Student: What surface does this minibinder cover on GrdX, a protein from Eubacteriales?

The target sequence: MLLVTNNEKVRAAYESRCPLQFVDGGHVEVLKTVRDLVHKGHKLLTHPLAGSVKPNETPFRSVALTEETGMVDMDSLELIEGALGMLRQFKPRFQRGEDAPPKMREDFAEIDYRLIDGAIAPQIKQGE

The starting binder: SDKERMQIFFNQFKAILDLLGKIIIFRSKNPNFDPKKAKKIHDKMGKVAKKLEKALKKGDKKAFKKLSKEFFKLYMEFDKLLENQ

Computed backbone of the complex, before any changes:
Amino acid sequence: MLLVTNNEKVRAAYESRCPLQFVDGGHVEVLKTVRDLVHKGHKLLTHPLAGSVKPNETPFRSVALTEETGMVDMDSLELIEGALGMLRQFKPRFQRGEDAPPKMREDFAEIDYRLIDGAIAPQIKQGE
Amino acid sequence: SDKERMQIFFNQFKAILDLLGKIIIFRSKNPNFDPKKAKKIHDKMGKVAKKLEKALKKGDKKAFKKLSKEFFKLYMEFDKLLENQ
Repeated sequence: MLLVTNNEKVRAAYESRCPLQFVDGGHVEVLKTVRDLVHKGHKLLTHPLAGSVKPNETPFRSVALTEETGMVDMDSLELIEGALGMLRQFKPRFQRGEDAPPKMREDFAEIDYRLIDGAIAPQIKQGE
Repeated sequence: SDKERMQIFFNQFKAILDLLGKIIIFRSKNPNFDPKKAKKIHDKMGKVAKKLEKALKKGDKKAFKKLSKEFFKLYMEFDKLLENQ
């Protein structure tokens, strides 16, 4: 399992537990990194739009992919292109975490963390 | 495997469903918030999640993909509803 995130809470919790690519950038940069990985043959394990109730406000995103590569997965490509299309239509209010007030920043990061943690924690806890 | 991938997606859908339920509860403490429409969408999402679980157990990838799209459509409707209130 490979994690792609710009969220320090996710990095702190998971960087010692699975391969993790930290993105020094905003929500859009995370999704562009994910798109590049899908083109290299990684498959999505989580939905790229999941990570907030308001995709157009949060600067944070976390996505899980397969470590293994193969032929480009058309279902994964459909999901990531759809997510990028939505962000082109709706610019995030806060492009980077530092652009958000500290309280809102913490809340956005917590929501992103809870959604990715809920998806992947059951699968990692079974392994050593 | 495809079943392991569907399981991880399903875990995330459950996490979303749980979060949105908590948001309704917290927002309902504000007298300006009417939870009726939000609860209706949330109930529909819960029904789709039950169908997703059945498709996962059968390994029915086609049904899982279709139901996933339905779940995310309802999620976006919920988001739009909160934006308008």

Tutor: It covers a loop running from Lys43 to Asn56 and the neighbouring helices, including one that bears Leu115 and Ala119. The binder presents its first and third helices to this surface. Every structure and outcome here is computed, with nothing measured.

Student: The first round changes the binder's Ile16 to Met and Leu19 to Val. Both lie in helix 1 against the target's Leu115, and Leu19 also meets Val53.

Tutor: The variant ties with the start in silico, so the start remains the current lead. Met16 adds the target's Ala50, while Val19 trades Val53 for Arg114. Both stay hydrophobic and keep Leu115, which may explain the tolerance.

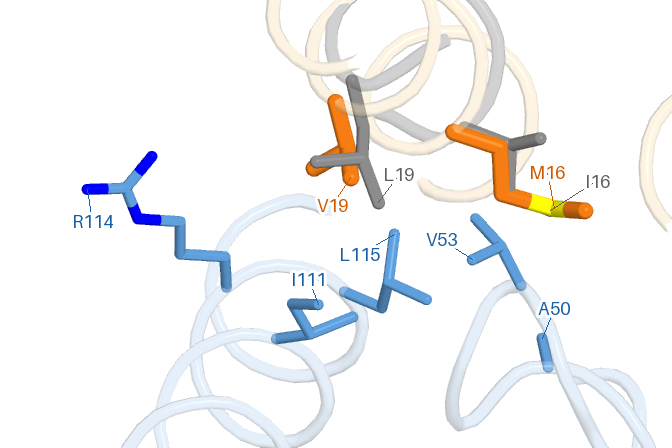
Ile16 to Met and Leu19 to Val near the target's Ala50, Val53 and Leu115, with old side chains gray, new ones orange and target residues blue. Here and below, any dashes link polar atoms that lie close in one sampled model; only those that persist from model to model count as bonds in the text.

Student: What about Ala15 to Tyr with Leu19 to Phe? Ala15 also rests on the target's Leu115.

Tutor: That pair underperforms badly in silico. Tyr15 reaches the target's Arg114, Leu115 and Gly118, and Phe19 meets Val53 and Ile111, but the binder's Ile8 and Asn11 lose contacts with Ala119. Two rings may push helix 1 out of position.

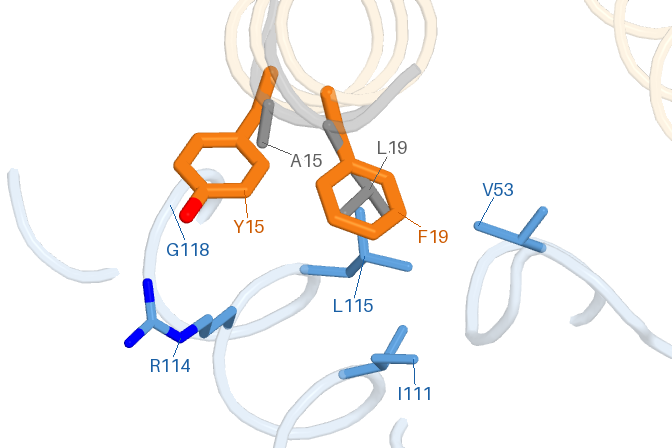
Ala15 to Tyr and Leu19 to Phe beside the target's Val53, Ile111 and Leu115.

Student: Next come Arg5 to Met, Ala38 to Gly and Asp79 to Thr. Arg5, in helix 1, touches the target's Lys43 and Leu45, hydrogen-bonds to Leu44's backbone and forms a salt bridge with Asp73. Ala38, in helix 2, has no steady partner, and Asp79, in helix 3, bonds to Lys54's backbone.

Tutor: This outperforms the start in silico, and all three substitutions carry forward. Met5 gives up the polar bonds but still lies against Lys43 and Leu45. Thr79 settles on the target's Val53 and Pro55, while Gly38 makes no lasting contact. Removing a positive charge beside Lys43 may help, as may the new packing, but neither is isolated.

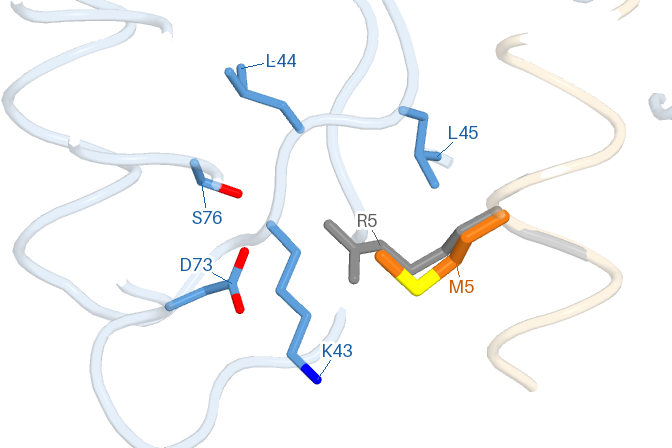
Arg5 to Met with the target's Lys43, Leu44, Leu45 and Asp73.

Student: And Leu20 to Gln with Leu82 to Arg? Leu20 grazes the target's Val53, and Leu82, in helix 3, sits against it.

Tutor: In silico it underperforms the current lead by a wide margin. Neither replacement finds a steady partner. Polar side chains probably make poor cover for that hydrophobic valine.

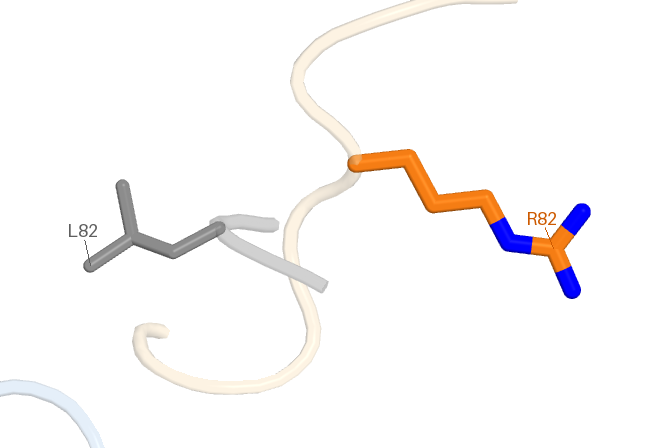
Leu82 to Arg, with the old binder laid onto the new pose and no target residue close enough to draw.

Student: Take Gln12 to Phe, Phe72 to Tyr and Leu82 to Gly. Gln12 touches the target's Thr46, Ala50 and Ala119 and bonds to His47's backbone. Phe72 covers His47, Leu49 and Ala50, and Leu82 covers Val53.

Tutor: The trio heavily underperforms in silico. Phe12 touches more residues but cannot make the hydrogen bond, Tyr72 keeps only His47, and Gly82 leaves Val53. Any of those losses could matter.

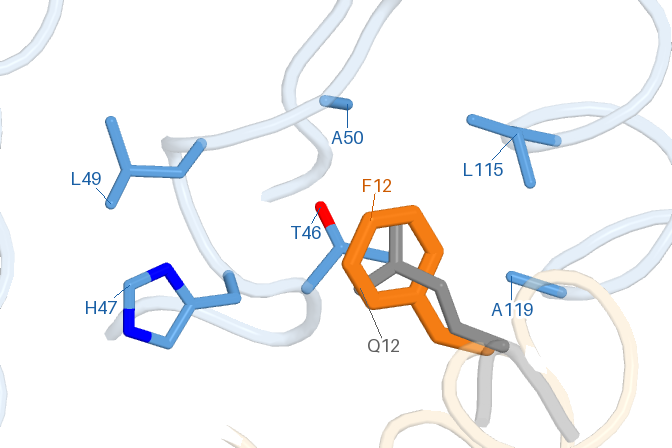
Gln12 to Phe among the target's Thr46, His47, Ala50 and Ala119.

Student: How about Tyr75 to Arg with Leu82 to Ala? Tyr75, in helix 3, rests on the target's Ala50 and bonds to Ser52's backbone, while Leu82 meets Val53.

Tutor: It underperforms sharply in silico. Arg75 bonds to the backbone of Ser52 and Val53 but leaves Ala50, and Ala82 no longer reaches Val53. The added bonding apparently cannot replace hydrophobic cover.

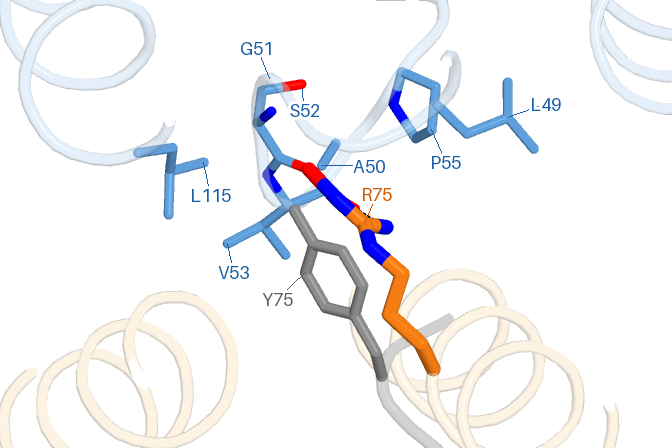
Tyr75 to Arg along the target's Ala50, Ser52 and Val53.

Student: Suppose it is Tyr75 to Lys, with Asn11 to Asp. Asn11 touches the target's Ala119 and bonds to its backbone.

Tutor: That also underperforms greatly in silico. Lys75 makes the same backbone bonds as arginine and likewise leaves Ala50. Asp11 still touches Ala119 but loses the bond, plausibly because its side chain cannot donate hydrogen to a carbonyl.

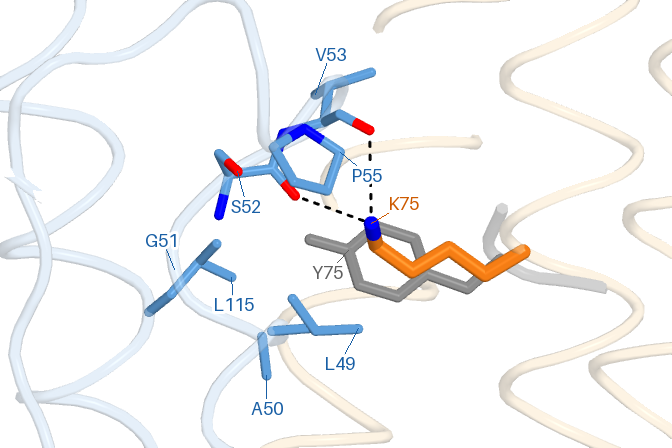
Tyr75 to Lys beside the target's Ala50, Ser52 and Val53.

Student: Now Ile8 to Pro, Phe9 to Glu and Glu83 to Thr. Ile8 touches the target's Leu45, Ala119 and Gln123. Phe9 lies against Leu44 through His47 and Leu79, and Glu83 meets Asn56.

Tutor: The design underperforms severely in silico. Pro8 loses Ala119, Glu9 has only a backbone bond with Leu45, and Thr83 just brushes Lys54. Proline can distort a helix, and a charge seems ill suited to the ring's largely hydrophobic site.

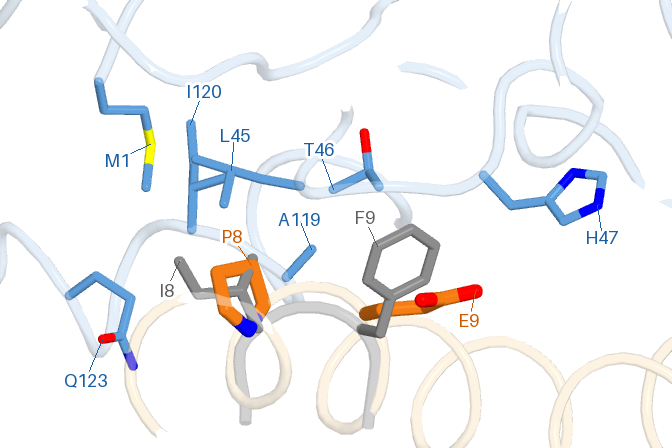
Ile8 to Pro and Phe9 to Glu near the target's Leu45, His47 and Ala119.

Student: What of Phe72 to Met with Tyr75 to Phe? Phe72 covers the target's His47, Leu49 and Ala50, and Tyr75 meets Ala50 and bonds to Ser52.

Tutor: The pair outperforms the current lead in silico and takes its place. Met72 keeps all three partners. Phe75 loses the bond and only skims the loop, while the binder's Gln12 gains a bond to Ala50's backbone. Flexible methionine and a ring without its hydroxyl may let the loop settle better, though their effects cannot be separated.

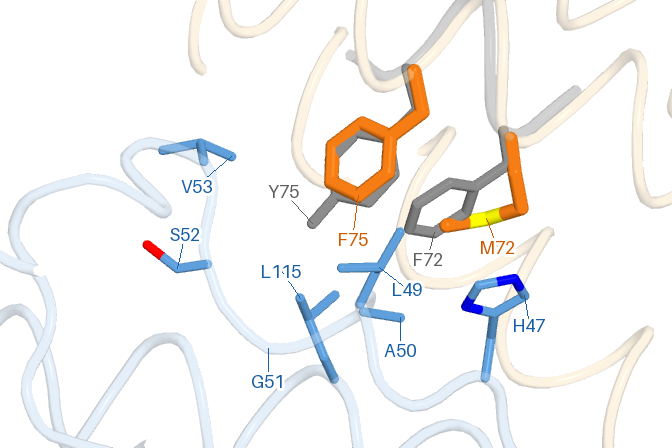
Phe72 to Met and Tyr75 to Phe against the target's His47, Leu49, Ala50 and Ser52.

Student: Then Ala15 to Ser and Leu19 to Asn? In the current lead, Ala15 grazes the target's Arg114, Leu115 and Gly118, and Leu19 contacts Val53, Ile111 and Leu115.

Tutor: They underperform by a long way in silico. Ser15 meets Gly118, but Asn19 only brushes Arg114 and Leu115. An amide probably suits that hydrophobic patch poorly.

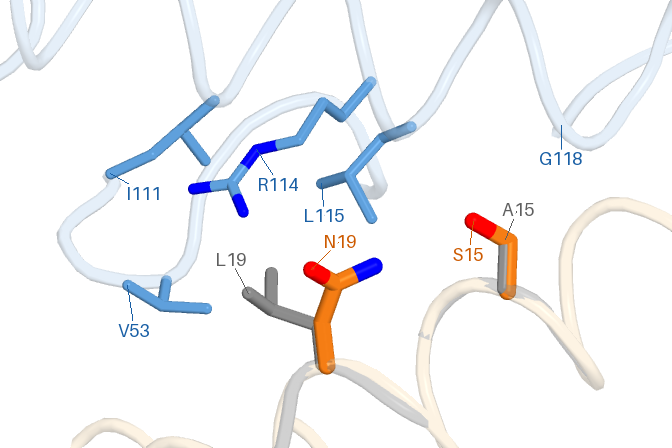
Ala15 to Ser and Leu19 to Asn by the target's Ile111, Leu115 and Gly118.

Student: And Leu19 to Ala with Leu82 to Ala, two leucines that share the target's Val53?

Tutor: In silico, this greatly underperforms. Ala19 hardly reaches Leu115, and Ala82 has no steady contact. Methyl groups seem too short to cover the patch.

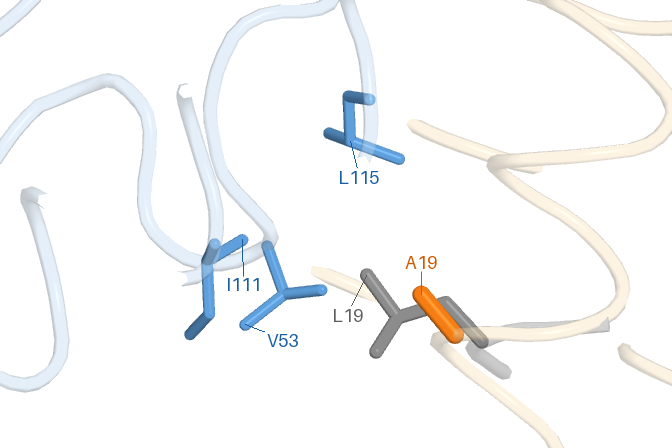
Leu19 to Ala facing the target's Val53, Ile111 and Leu115.

Student: Consider Ile8 to Gln, Phe9 to Met and Ala15 to Arg. The first two share the target's Leu45, and Ala15 lies near Arg114.

Tutor: The variant underperforms drastically in silico. Its placement is too uncertain to read contacts from, so any structural explanation would be a guess.

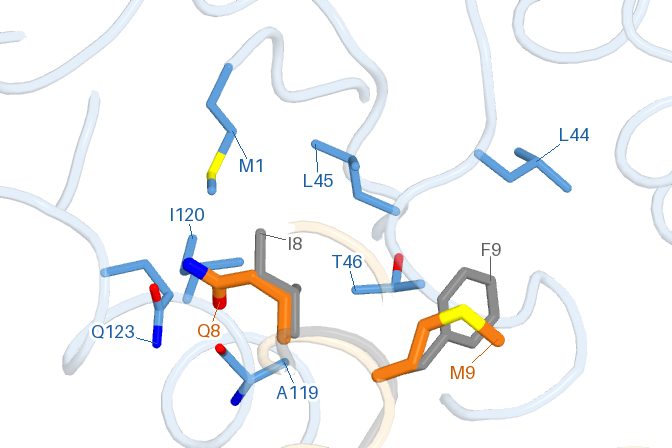
Ile8 to Gln and Phe9 to Met, laid onto the earlier design's pose near the target's Leu45 and Ala119.

Student: What about Ile8 to Leu, Leu19 to Met and Lys65 to Val? Ile8 and Leu19 touch the target's Ala119 and Val53, among others, and Lys65, in helix 3, pairs with Asp75.

Tutor: This underperforms in silico, though less steeply. Leu8 loses Ala119, and Met19 exchanges Val53 for Arg114. Val65 loses the salt bridge, although the binder's Lys61 takes it up. Side-chain shape may matter even among hydrophobic residues.

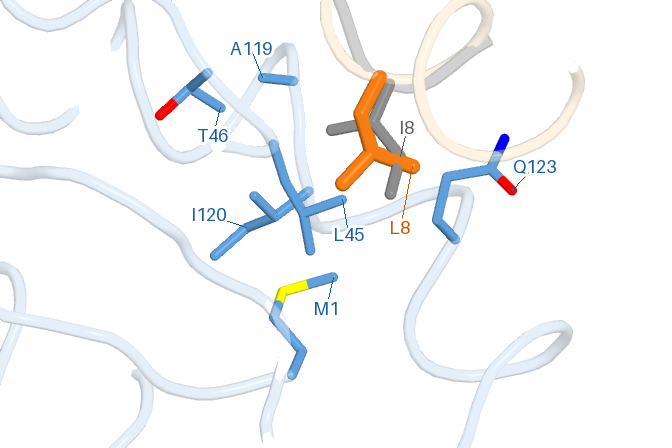
Ile8 to Leu near the target's Leu45, Ala119 and Gln123.

Student: Next are Asn11 to Tyr, Leu19 to Tyr and Arg27 to Lys. Asn11 bonds to the target's Ala119, Leu19 covers the Leu115 patch, and Arg27 sits near the like-charged Lys54.

Tutor: The current lead outperforms this variant in silico. Tyr11 touches Ala119 and Pro122 without the bond, Tyr19 loses Leu115, and Lys27 has no steady partner. The rings may cost more than they add.

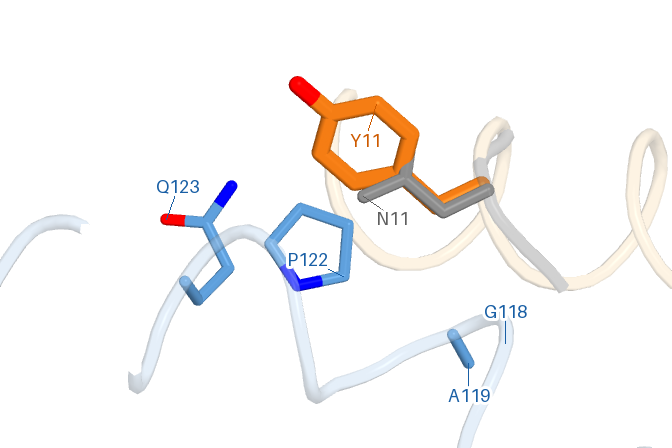
Asn11 to Tyr beside the target's Ala119 and Pro122.

Student: How do Met5 to Leu, Ala15 to Ile and Leu82 to Ala fare? Met5 meets the target's Lys43 and Leu45, Ala15 skims Leu115, and Leu82 contacts Val53.

Tutor: They underperform heavily in silico. Leu5 keeps only Leu45, Ile15 presses on Leu115 and Gly118, and Ala82 loses Val53. Every variant lacking Leu82 so far falls well behind, which suggests it matters, though it never changes alone.

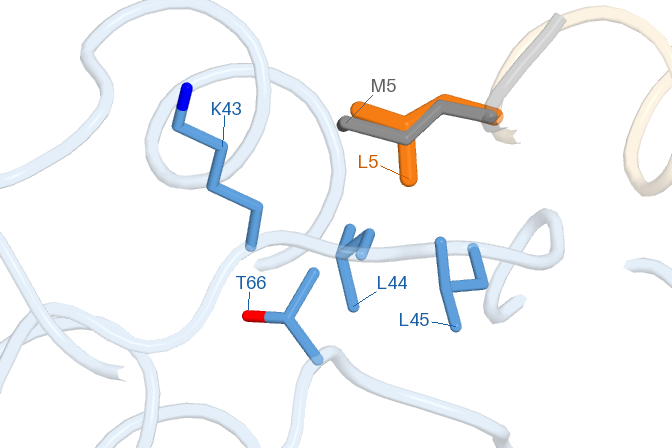
Met5 to Leu by the target's Lys43 and Leu45.

Student: And Ile8 to Glu, Phe9 to Leu and Lys65 to His? The first two sit on the target's Leu45, and Lys65 pairs with Asp75.

Tutor: In silico the combination underperforms enormously. No reliable binding position emerges, so contacts cannot tell us why.

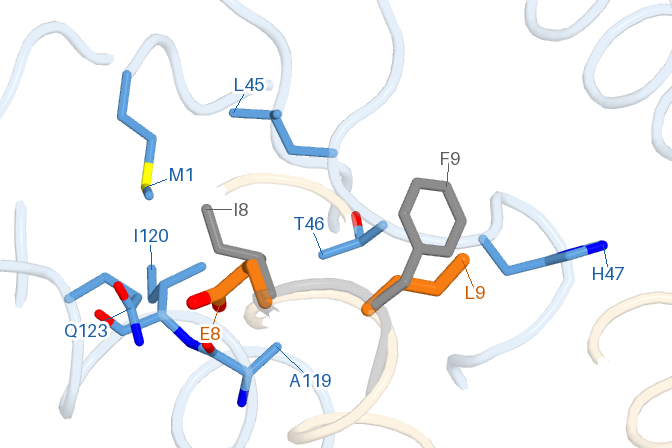
Ile8 to Glu and Phe9 to Leu, laid onto the earlier design's pose near the target's Leu45 and His47.

Student: Take Phe9 to His, Asn11 to Met and Arg27 to Tyr. Phe9 spans the target's Leu44 through His47 and Leu79, Asn11 bonds to Ala119, and Arg27 neighbours Lys54.

Tutor: It underperforms by a large margin in silico. His9 bonds to the backbone of Leu44 and Leu45 but loses His47 and Leu79. Met11 touches Ala119 without bonding, and Tyr27 grazes Lys54. A smaller, polar ring seems a poor stand-in for phenylalanine.

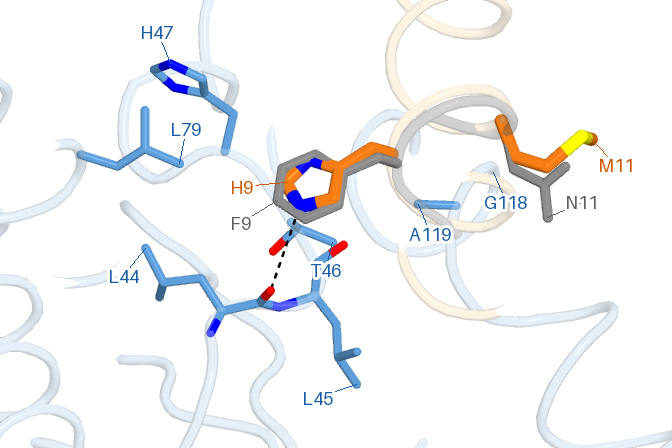
Phe9 to His and Asn11 to Met with the target's Leu44, Leu45, Leu79 and Ala119.

Student: What about Leu20 to Met with Glu83 to Arg? They only brush the target's Val53 and Asn56, respectively.

Tutor: The result is about level with the current lead in silico, and neither is kept. Met20 has no steady contact, and Arg83 skims Asn56 and Phe90. Both positions appear peripheral.

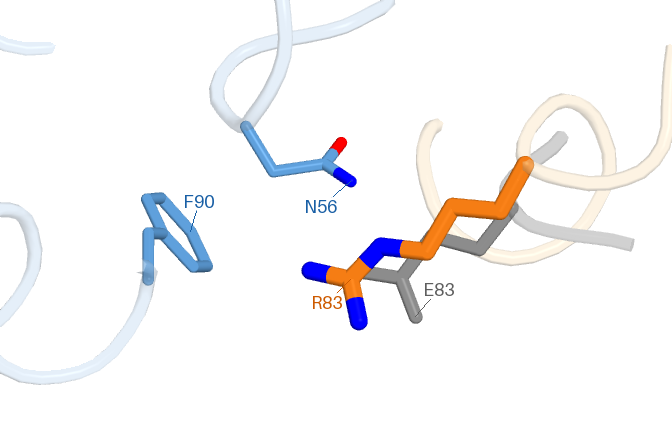
Glu83 to Arg near the target's Asn56 and Phe90.

Student: And Leu19 to Val with Gly21 to Ala? Leu19 touches the target's Val53, Ile111 and Leu115, while Gly21 has no steady partner.

Tutor: It roughly matches the current lead in silico, so the lead stays. Val19 keeps only Leu115, and Ala21 makes no lasting contact. The binder's Gln12 and Ala15 gain contacts with Leu115, perhaps compensating.

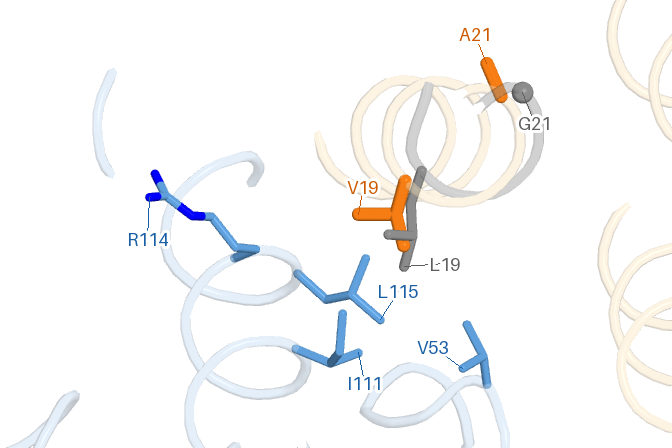
Leu19 to Val facing the target's Val53, Ile111 and Leu115.

Student: Which design is best overall?

Tutor: The one from round nine, carrying Met5, Gly38, Met72, Phe75 and Thr79. It far outperforms the start in silico, with a confidently predicted interface.

Its sequence: SDKEMMQIFFNQFKAILDLLGKIIIFRSKNPNFDPKKGKKIHDKMGKVAKKLEKALKKGDKKAFKKLSKEFMKLFMEFTKLLENQ

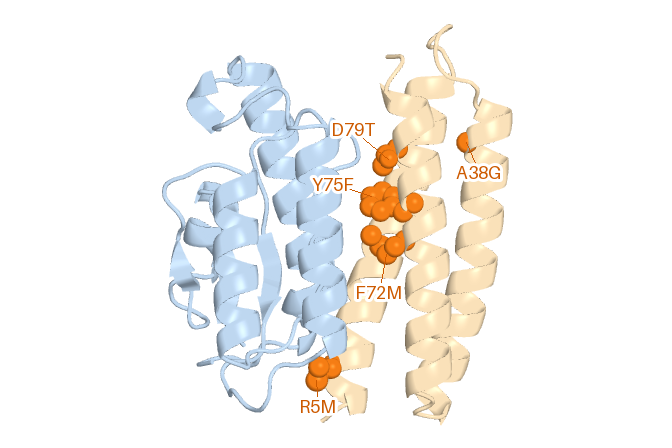
The final complex, with the target pale blue, the binder pale orange and side chains that differ from the start as orange spheres.

Student: So what does this target want from a binder?

Tutor: The predictions favor hydrophobic cover with a few well-placed polar groups, though grouped substitutions leave individual credit uncertain. In binder helix 1, they favor Met5, Ile8 and Phe9 around the target's Leu45, the amides of Asn11 and Gln12 for backbone bonds, a small Ala15, and leucine or valine at 19 against Leu115. In helix 3, they favor Met72 and Phe75 along the loop, Thr79 and Leu82 on the target's Val53, and lysines facing its Asp75 and Glu78. They disfavor replacing binder Phe9, shrinking Leu82, putting a positive charge at 75, or making 19 polar, tiny or aromatic.